Substitutions in a minibinder against an Oenococcus cysteine desulfurase

The target was a cysteine desulfurase from Oenococcus.

Target sequence: MAFENTVLVRGDQGYRISPEIKAFTLRDLGFALNNAGAFVQTNMLEPEKGFSASRKLKITFTKDLTAFKISLLSGNEAINIDIFSNPKDKVLVEQYRFFMKQLIDRKVIETIS

Starting minibinder: DPLDYTIKKEGNILFVYVVHEGESLYEIELRLEEILKEKYGYKKVNIQSIYTFSPSLTVFKFEVEN

Predicted starting complex, target first:
């Protein structure tokens, strides 16, 4: 997916970058720089399954903090997945909500209503 | 306070499992880099990825060189 200032998460809602976003906050929250200088956070949606098997929430910000991506990924990170349609995935959705709330509370992103 | 960590090595990649109490993950990263250089003797330590499991468990993936 392309980097955008506003991201619509299929089955959930839209989010935009907070005007109060700071690189320091991203580092505090466990974003690491990739080779392109982008900030990447990878969160386990199924921590009990361990590092390799857990489905993941990956969030990436451009170096200048003007655009971002939100990806819901399979365990090997090769496939984009849907966690919102299947009632069996309720616990994953709760974990996703926890991570998204952390970003909102730290003024990294905000919801679009 | 001593950092509660476990290292799993796969070639030149170290996966460092850290149990913590919600402090800055960047501060933990910097402490780990110091530990890997000073205690374990690595000459180069580069963070590659950070994987969050819970408010108290995070895995830091480092690339290292002797």
């Amino acid at each position: 997916m392309a980097f955008e200032n506003t991201v619509l998460v299929r089955g959930d809602q839209g989010y935009r970058i907070s005007p109060e976003i700071k690189a320091f906050t991203l580092r505090d929250l466990g974003f690491a720089l990739n080779n392109a200088g982008a900030f990447v956070q990878t969160n386990m949606l199924e921590p009990e399954k361990g590092f390799s098997a857990s489905r993941k929430l990956k969030i990436t910000f451009t170096k200048d903090l003007t655009a971002f991506k939100i990806s819901l990924l399979s365990g090997n990170e090769a496939i984009n997945i849907d966690i919102f349609s299947n009632p069996k995935d309720k616990v994953l959705v709760e974990q996703y909500r926890f991570f998204m709330k952390q970003l909102i509370d730290r003024k990294v992103i905000e919801t679009i209503s | 306070d001593p950092l509660d960590y476990t290292i799993k090595k796969e070639g030149n990649i170290l996966f460092v499992y850290v149990v913590h109490e919600g402090e800055s993950l960047y501060e933990i990263e910097l402490r780990l880099e110091e530990i890997l250089k000073e205690k374990y003797g690595y000459k180069k330590v580069n963070i590659q990825s950070i994987y969050t499991f819970s408010p108290s468990l995070t895995v830091f993936k480092f690339e290292v060189e002797n």

Nothing was measured at the bench; every structure and every effect described here was a computational prediction.

The first mutant, p.Phe15Met with p.Ile50Trp, was predicted to weaken binding greatly relative to the starting design. Binder Phe15, on strand 2, had rested against target Phe51, and binder Ile50, on strand 3, had covered target Gly30 and Ala32. The mutant could not be placed reliably on the target. Tryptophan may have been too bulky for such a close approach, but its effect could not be separated from the loss of the ring at 15. The starting design remained the current lead.

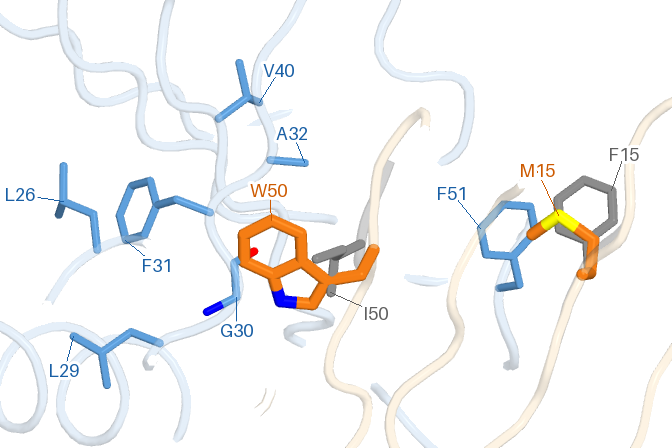
Binder p.Ile50Trp and p.Phe15Met laid onto the earlier design's pose, with old side chains in gray, new ones in orange, and target residues including Gly30, Ala32 and Phe51 in blue. Here and below, any dashes link polar atoms that lie close in one sampled model; the discussion ignores those that don't recur across predictions.

The substitution p.Leu57Phe was predicted to strengthen binding, and this mutant became the current lead. Neither side chain at this strand 4 position kept up a contact with the target, but nearby binder Val59 now met target Phe51. The benefit may therefore have been indirect, perhaps through a shift in how the strand sat.

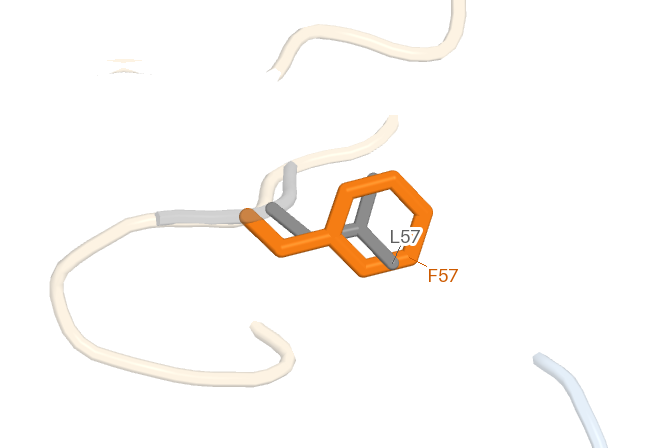
Binder p.Leu57Phe, with no target residue near enough to draw.

With p.Tyr51Glu, predicted binding weakened sharply. Binder Tyr51, on strand 3, had lain against target Thr42, Met44 and Phe51, and the glutamate mutant had no dependable bound position. A short, charged side chain was probably a poor replacement for a ring on this largely nonpolar patch, since burying a carboxylate without a partner is costly.

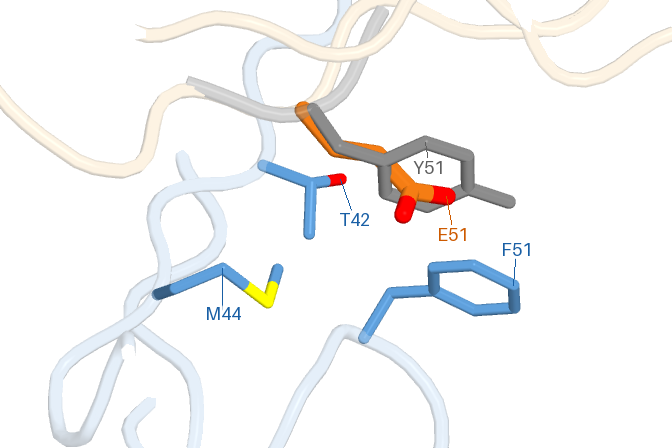
Binder p.Tyr51Glu beside target Thr42, Met44 and Phe51.

Two residues along the same strand, p.Phe53Ile was predicted to weaken binding greatly. Binder Phe53 had nestled among target Met44, Pro47, Gly50 and Phe51, with a backbone hydrogen bond to target Gln95. The mutant's placement was uncertain. Isoleucine is also hydrophobic, so the loss suggested that the reach and flat shape of the ring mattered.

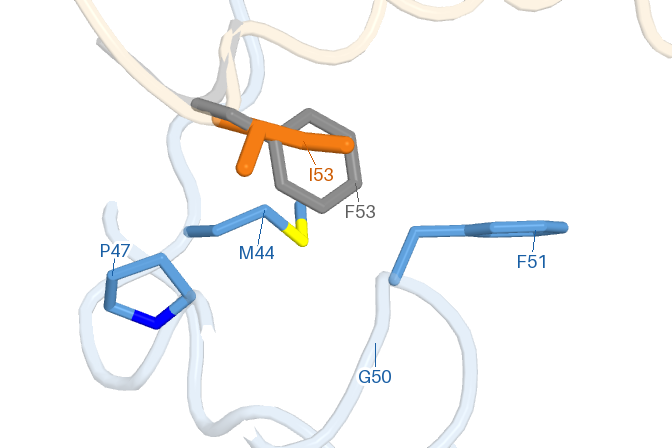
Binder p.Phe53Ile among target Met44, Pro47, Gly50 and Phe51.

Combining p.Tyr17Phe, p.Ser24Asn and p.Ile50Ser weakened modelled binding by a wide margin. In the current lead, binder Tyr17 on strand 2 touched target Phe51, binder Ser24 in a loop hydrogen-bonded to target Asp28, and binder Ile50 covered target Gly30 and Ala32. No trustworthy arrangement emerged for the mutant. Lost nonpolar surface at 50 and a disturbed hydrogen bond at 24 were both plausible causes.

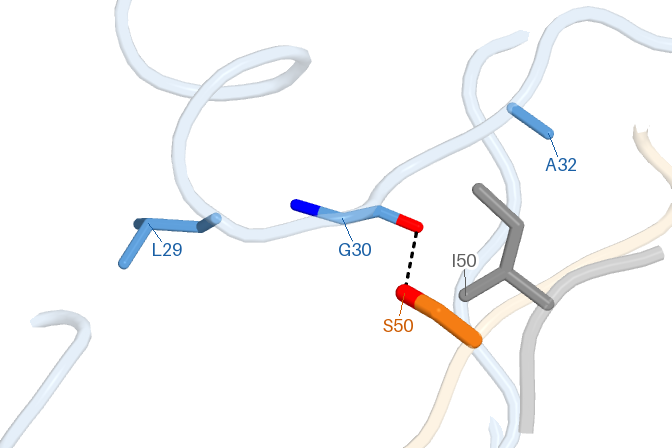
Binder p.Ile50Ser near target Leu29, Gly30 and Ala32.

The pair p.Tyr26Asn and p.Phe53Leu was predicted to weaken binding severely. Binder Tyr26, in helix 1, had leaned on target Arg27 and shared a backbone hydrogen bond with it, while binder Phe53 had occupied the site around target Met44 and Pro47. The new complex was too uncertain for its contacts to be read. The result fitted a preference for phenylalanine at 53, although the substitution at 26 could have contributed.

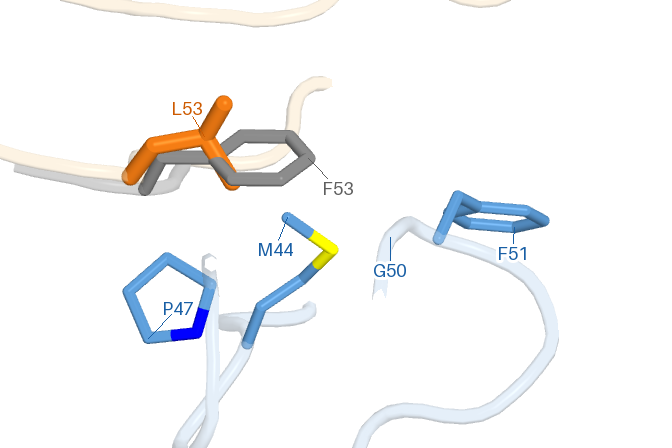
Binder p.Phe53Leu with target Met44, Pro47, Gly50 and Phe51.

A mutant carrying p.Thr52Ile, p.Ser56Thr and the reversion p.Phe57Leu was predicted to strengthen binding, and all three were carried forward in the current lead. Binder Thr52, on strand 3, had formed backbone hydrogen bonds with target Thr42 and Met44 and touched target Phe99. Isoleucine preserved these and also reached target Gln41. Binder residues 56 and 57 had no lasting target contact before or after, and binder Leu25 lost a contact with target Leu29. Isoleucine, which suits a strand as threonine does but offers more nonpolar surface, was the likeliest contributor, though it was not tested alone.

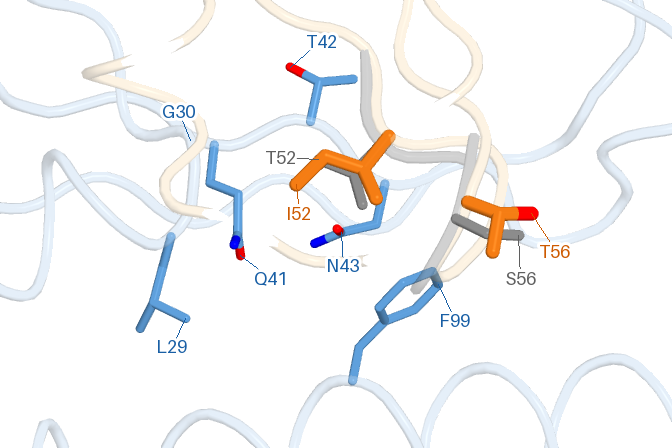
Binder p.Thr52Ile and p.Ser56Thr, with target residues including Gln41, Thr42, Asn43 and Phe99.

Against this lead, p.Val19Phe with p.Ile52Thr weakened predicted binding. Binder position 19, on strand 2, did not engage the target consistently with either side chain. Threonine at 52 kept the backbone pairing and touched target Asn43 and Phe99, but no longer reached Gln41. This supported a role for isoleucine, although a larger residue at 19 might also have disturbed the binder's own packing.

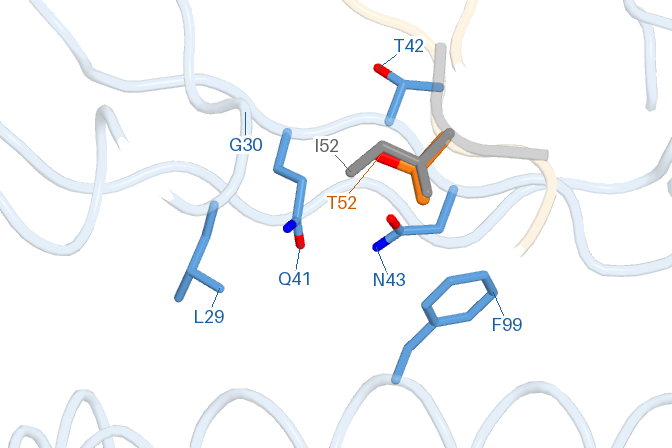
Binder p.Ile52Thr facing target Gln41, Thr42, Asn43 and Phe99.

Together, p.Tyr17Met and p.Ile50Ser were predicted to weaken binding greatly. Binder Tyr17 had only grazed target Phe51, and methionine held no regular contact. Serine at 50 hydrogen-bonded to the backbone of target Gly30 and paired its own backbone with that of target Thr42, but gave up isoleucine's packing against Gly30 and Ala32. Binder Leu25 also regained its contact with target Leu29. The added contacts apparently did not make up for the lost nonpolar cover, though the substitution at 17 may have shared the blame.

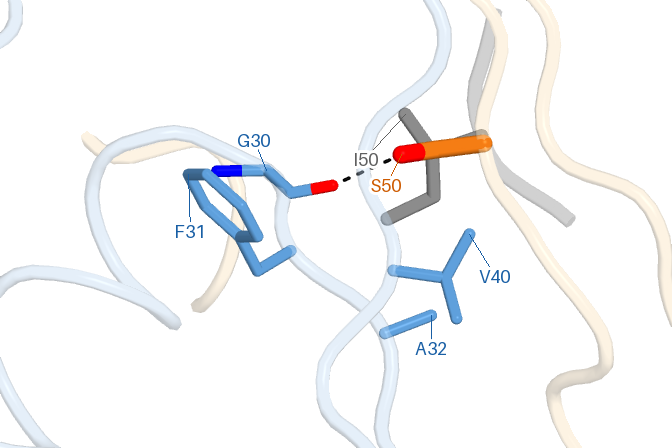
Binder p.Ile50Ser beside target Gly30, Phe31, Ala32 and Val40.

The combination of p.Tyr40Leu, p.Ser49Gly and p.Ile52Thr weakened computed binding. Binder position 40, in helix 1, had no stable target contact in either form, and position 49, on strand 3, only brushed target Ala32 as serine or glycine. Threonine at 52 again kept the backbone bonds and lost target Gln41. That loss could account for the result, as could a strand loosened by glycine.

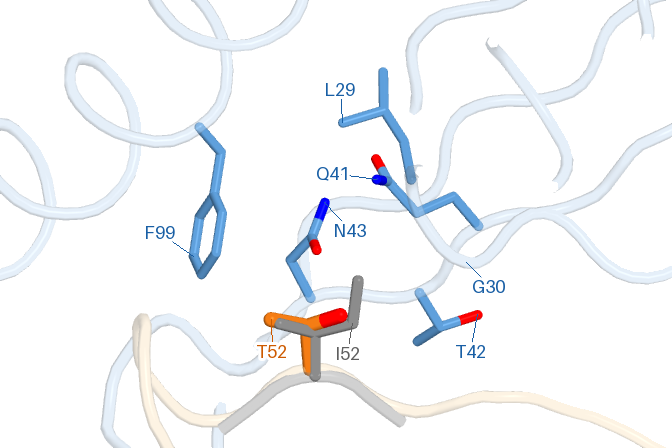
Binder p.Ile52Thr, with target Gln41, Thr42 and Phe99 among the residues drawn.

In helix 1, p.Leu25Lys with p.Tyr26Arg left predicted binding about the same, and the current lead was kept. The backbone hydrogen bonds from binder 25 to target Asp28 and from binder 26 to target Arg27 both survived. Lysine lay along target Asp28 and Leu29 as well as Gly30, which leucine had touched, and the new arginine still rested on target Arg27 despite their like charges. This part of the interface seemed to depend mostly on the backbone, although gains and losses could have cancelled.

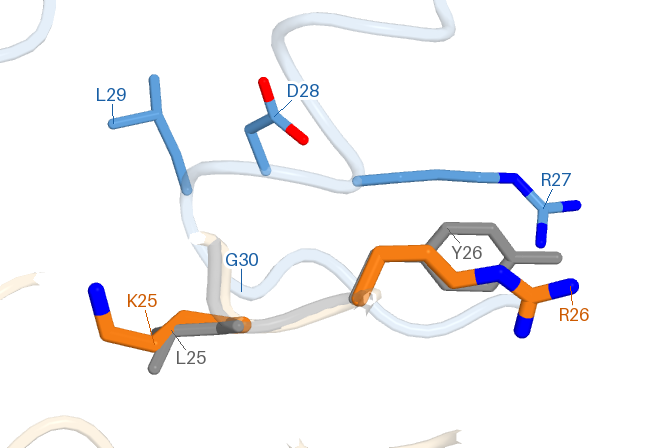
Binder p.Leu25Lys and p.Tyr26Arg alongside target Arg27, Asp28, Leu29 and Gly30.

On its own, p.Tyr17Phe made no appreciable difference to predicted binding and was not retained. Both rings made only glancing contact with target Phe51, so the hydroxyl appeared dispensable. This pointed to p.Ser24Asn or p.Ile50Ser as the more likely trouble in the earlier mutant that combined all three.

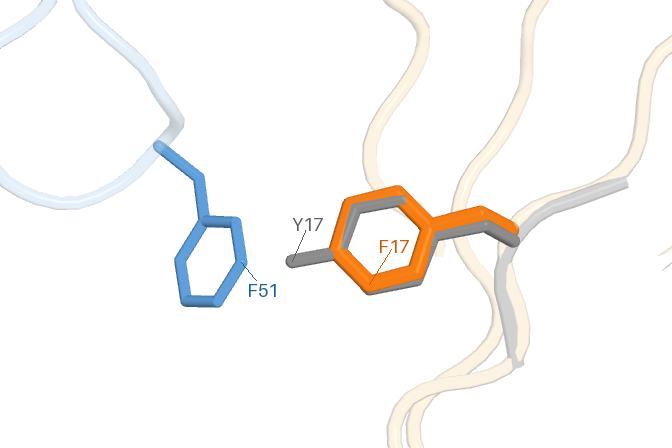
Binder p.Tyr17Phe next to target Phe51.

The loop substitution p.Thr56Asp was predicted to leave binding essentially unchanged, and threonine stayed. Neither residue held a contact with the target, which probably explained why a new charge was tolerated there.

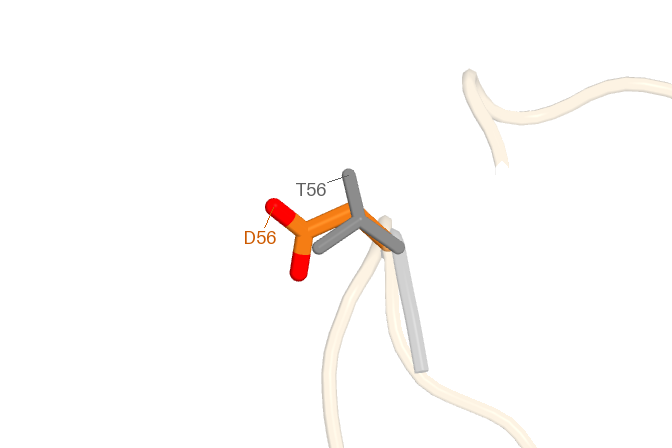
Binder p.Thr56Asp, with no target residue within drawing range.

When p.Phe15Ile was joined with p.Ile52Thr, predicted binding weakened. Isoleucine at binder position 15 still met target Phe51, as the ring had. Threonine at 52 kept its backbone bonds and its contact with target Phe99, but traded target Gln41 for Asn43. The repeated decline with p.Ile52Thr, alongside different companions, suggested that isoleucine suited this position better, though a poorer fit at 15 could not be excluded.

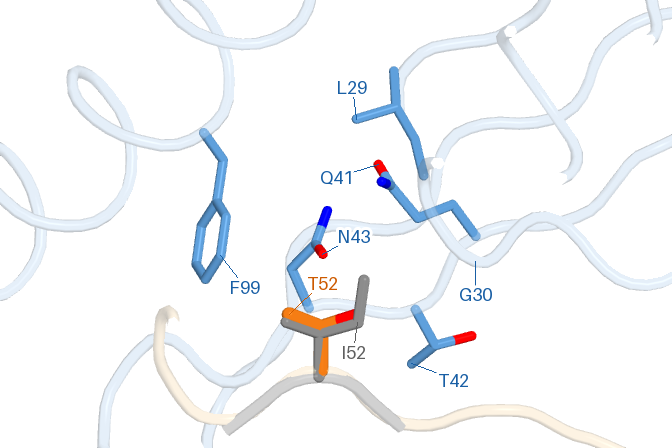
Binder p.Ile52Thr near target Gln41, Thr42, Asn43 and Phe99.

Pairing p.Ser49Arg with p.Leu57Phe was predicted to strengthen binding, and both entered the current lead. Where binder Ser49 had just skimmed target Ala32, arginine lay against target Thr42, hydrogen-bonded to it, and formed a salt bridge with target Glu77. It also came near the like charge of target Lys58, and binder Tyr51 lost its contact with target Thr42. Binder residue 57 still had no persistent partner on the target. The new polar contacts offered a plausible explanation, but p.Leu57Phe had helped alone before, so arginine could not be assigned the gain.

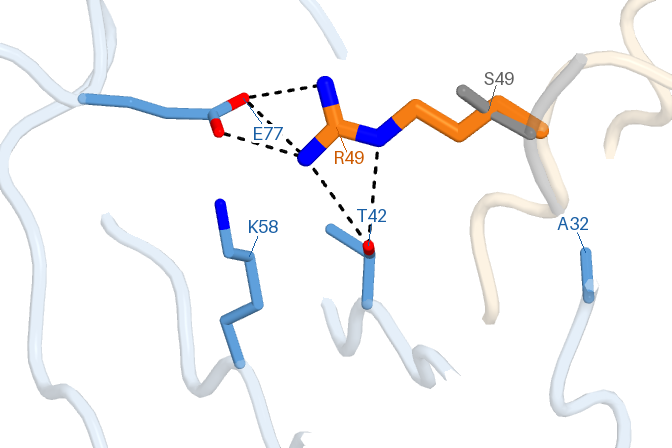
Binder p.Ser49Arg with target Ala32, Thr42, Lys58 and Glu77.

A mutant with p.Phe15His, p.Ser24Asn and p.Phe53Trp was predicted to weaken binding greatly. Histidine at binder position 15 stayed against target Phe51, while asparagine at 24 touched target Asp28 without the hydrogen bond serine had made. Tryptophan at 53 kept the neighbours of the old ring but lost the backbone hydrogen bond to target Gln95, and binder Tyr51 regained target Thr42. The larger ring may have displaced the strand, although the missing bond at 24 and the more polar ring at 15 were also possible causes.

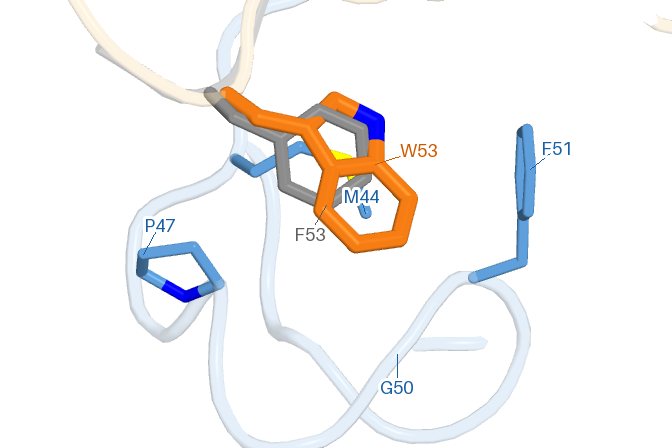
Binder p.Phe53Trp among target Met44, Pro47, Gly50 and Phe51.

Repeated on the current lead, p.Phe53Ile was again predicted to weaken binding, though less drastically than before. Isoleucine reached target Met44, Pro47 and Phe51, but lost the contact with target Gly50 and the backbone hydrogen bond to target Gln95. The shorter, branched side chain probably filled the site only in part, while the substitutions retained since its earlier test may have helped hold the binder in place.

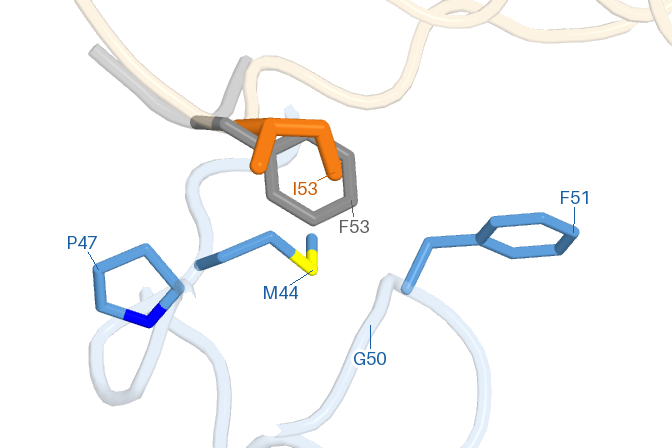
Binder p.Phe53Ile beside target Met44, Pro47, Gly50 and Phe51.

The best design overall differed from the start by p.Ser49Arg, p.Thr52Ile, p.Ser56Thr and p.Leu57Phe. Its predicted binding was far stronger than that of the starting design, and its interface was modelled with confidence.

Final minibinder: DPLDYTIKKEGNILFVYVVHEGESLYEIELRLEEILKEKYGYKKVNIQRIYIFSPTFTVFKFEVEN

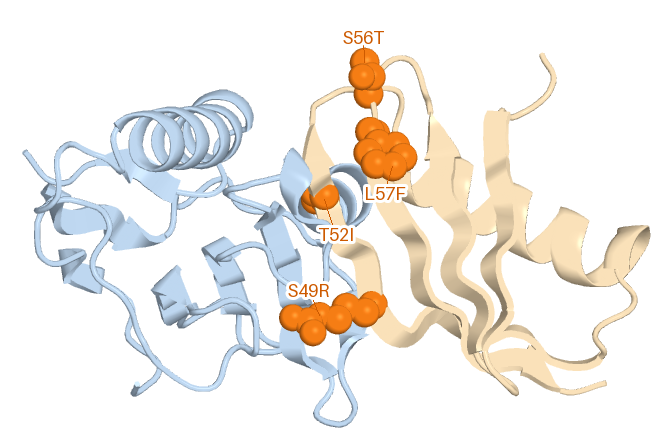
The whole final complex, with the target in pale blue, the binder in pale orange, and the side chains that differ from the start as orange spheres.

Against this target, the predictions favored an interface built on binder strand 3, with the backbone of residue 52 paired to target Thr42 and Met44. The clearest preferences were for binder Tyr51 against target Met44 and Phe51, and for binder Phe53 among target Met44, Pro47, Gly50 and Phe51. Combined substitutions also supported a medium-sized nonpolar side chain at 50 over target Gly30 and Ala32, isoleucine at 52 beside target Gln41, arginine at 49 within reach of target Glu77, and serine at 24 bonded to target Asp28. Phenylalanine at 57 appeared to help indirectly, and binder Phe15, Tyr17 and Val59 added cover around target Phe51. Binder positions 25, 26 and 56 tolerated the charged residues tried. The predictions disfavored glutamate at 51 and isoleucine at 53 and, less certainly because other substitutions came with them, leucine or tryptophan at 53, serine or tryptophan at 50, threonine at 52, asparagine at 24 and replacements for Phe15.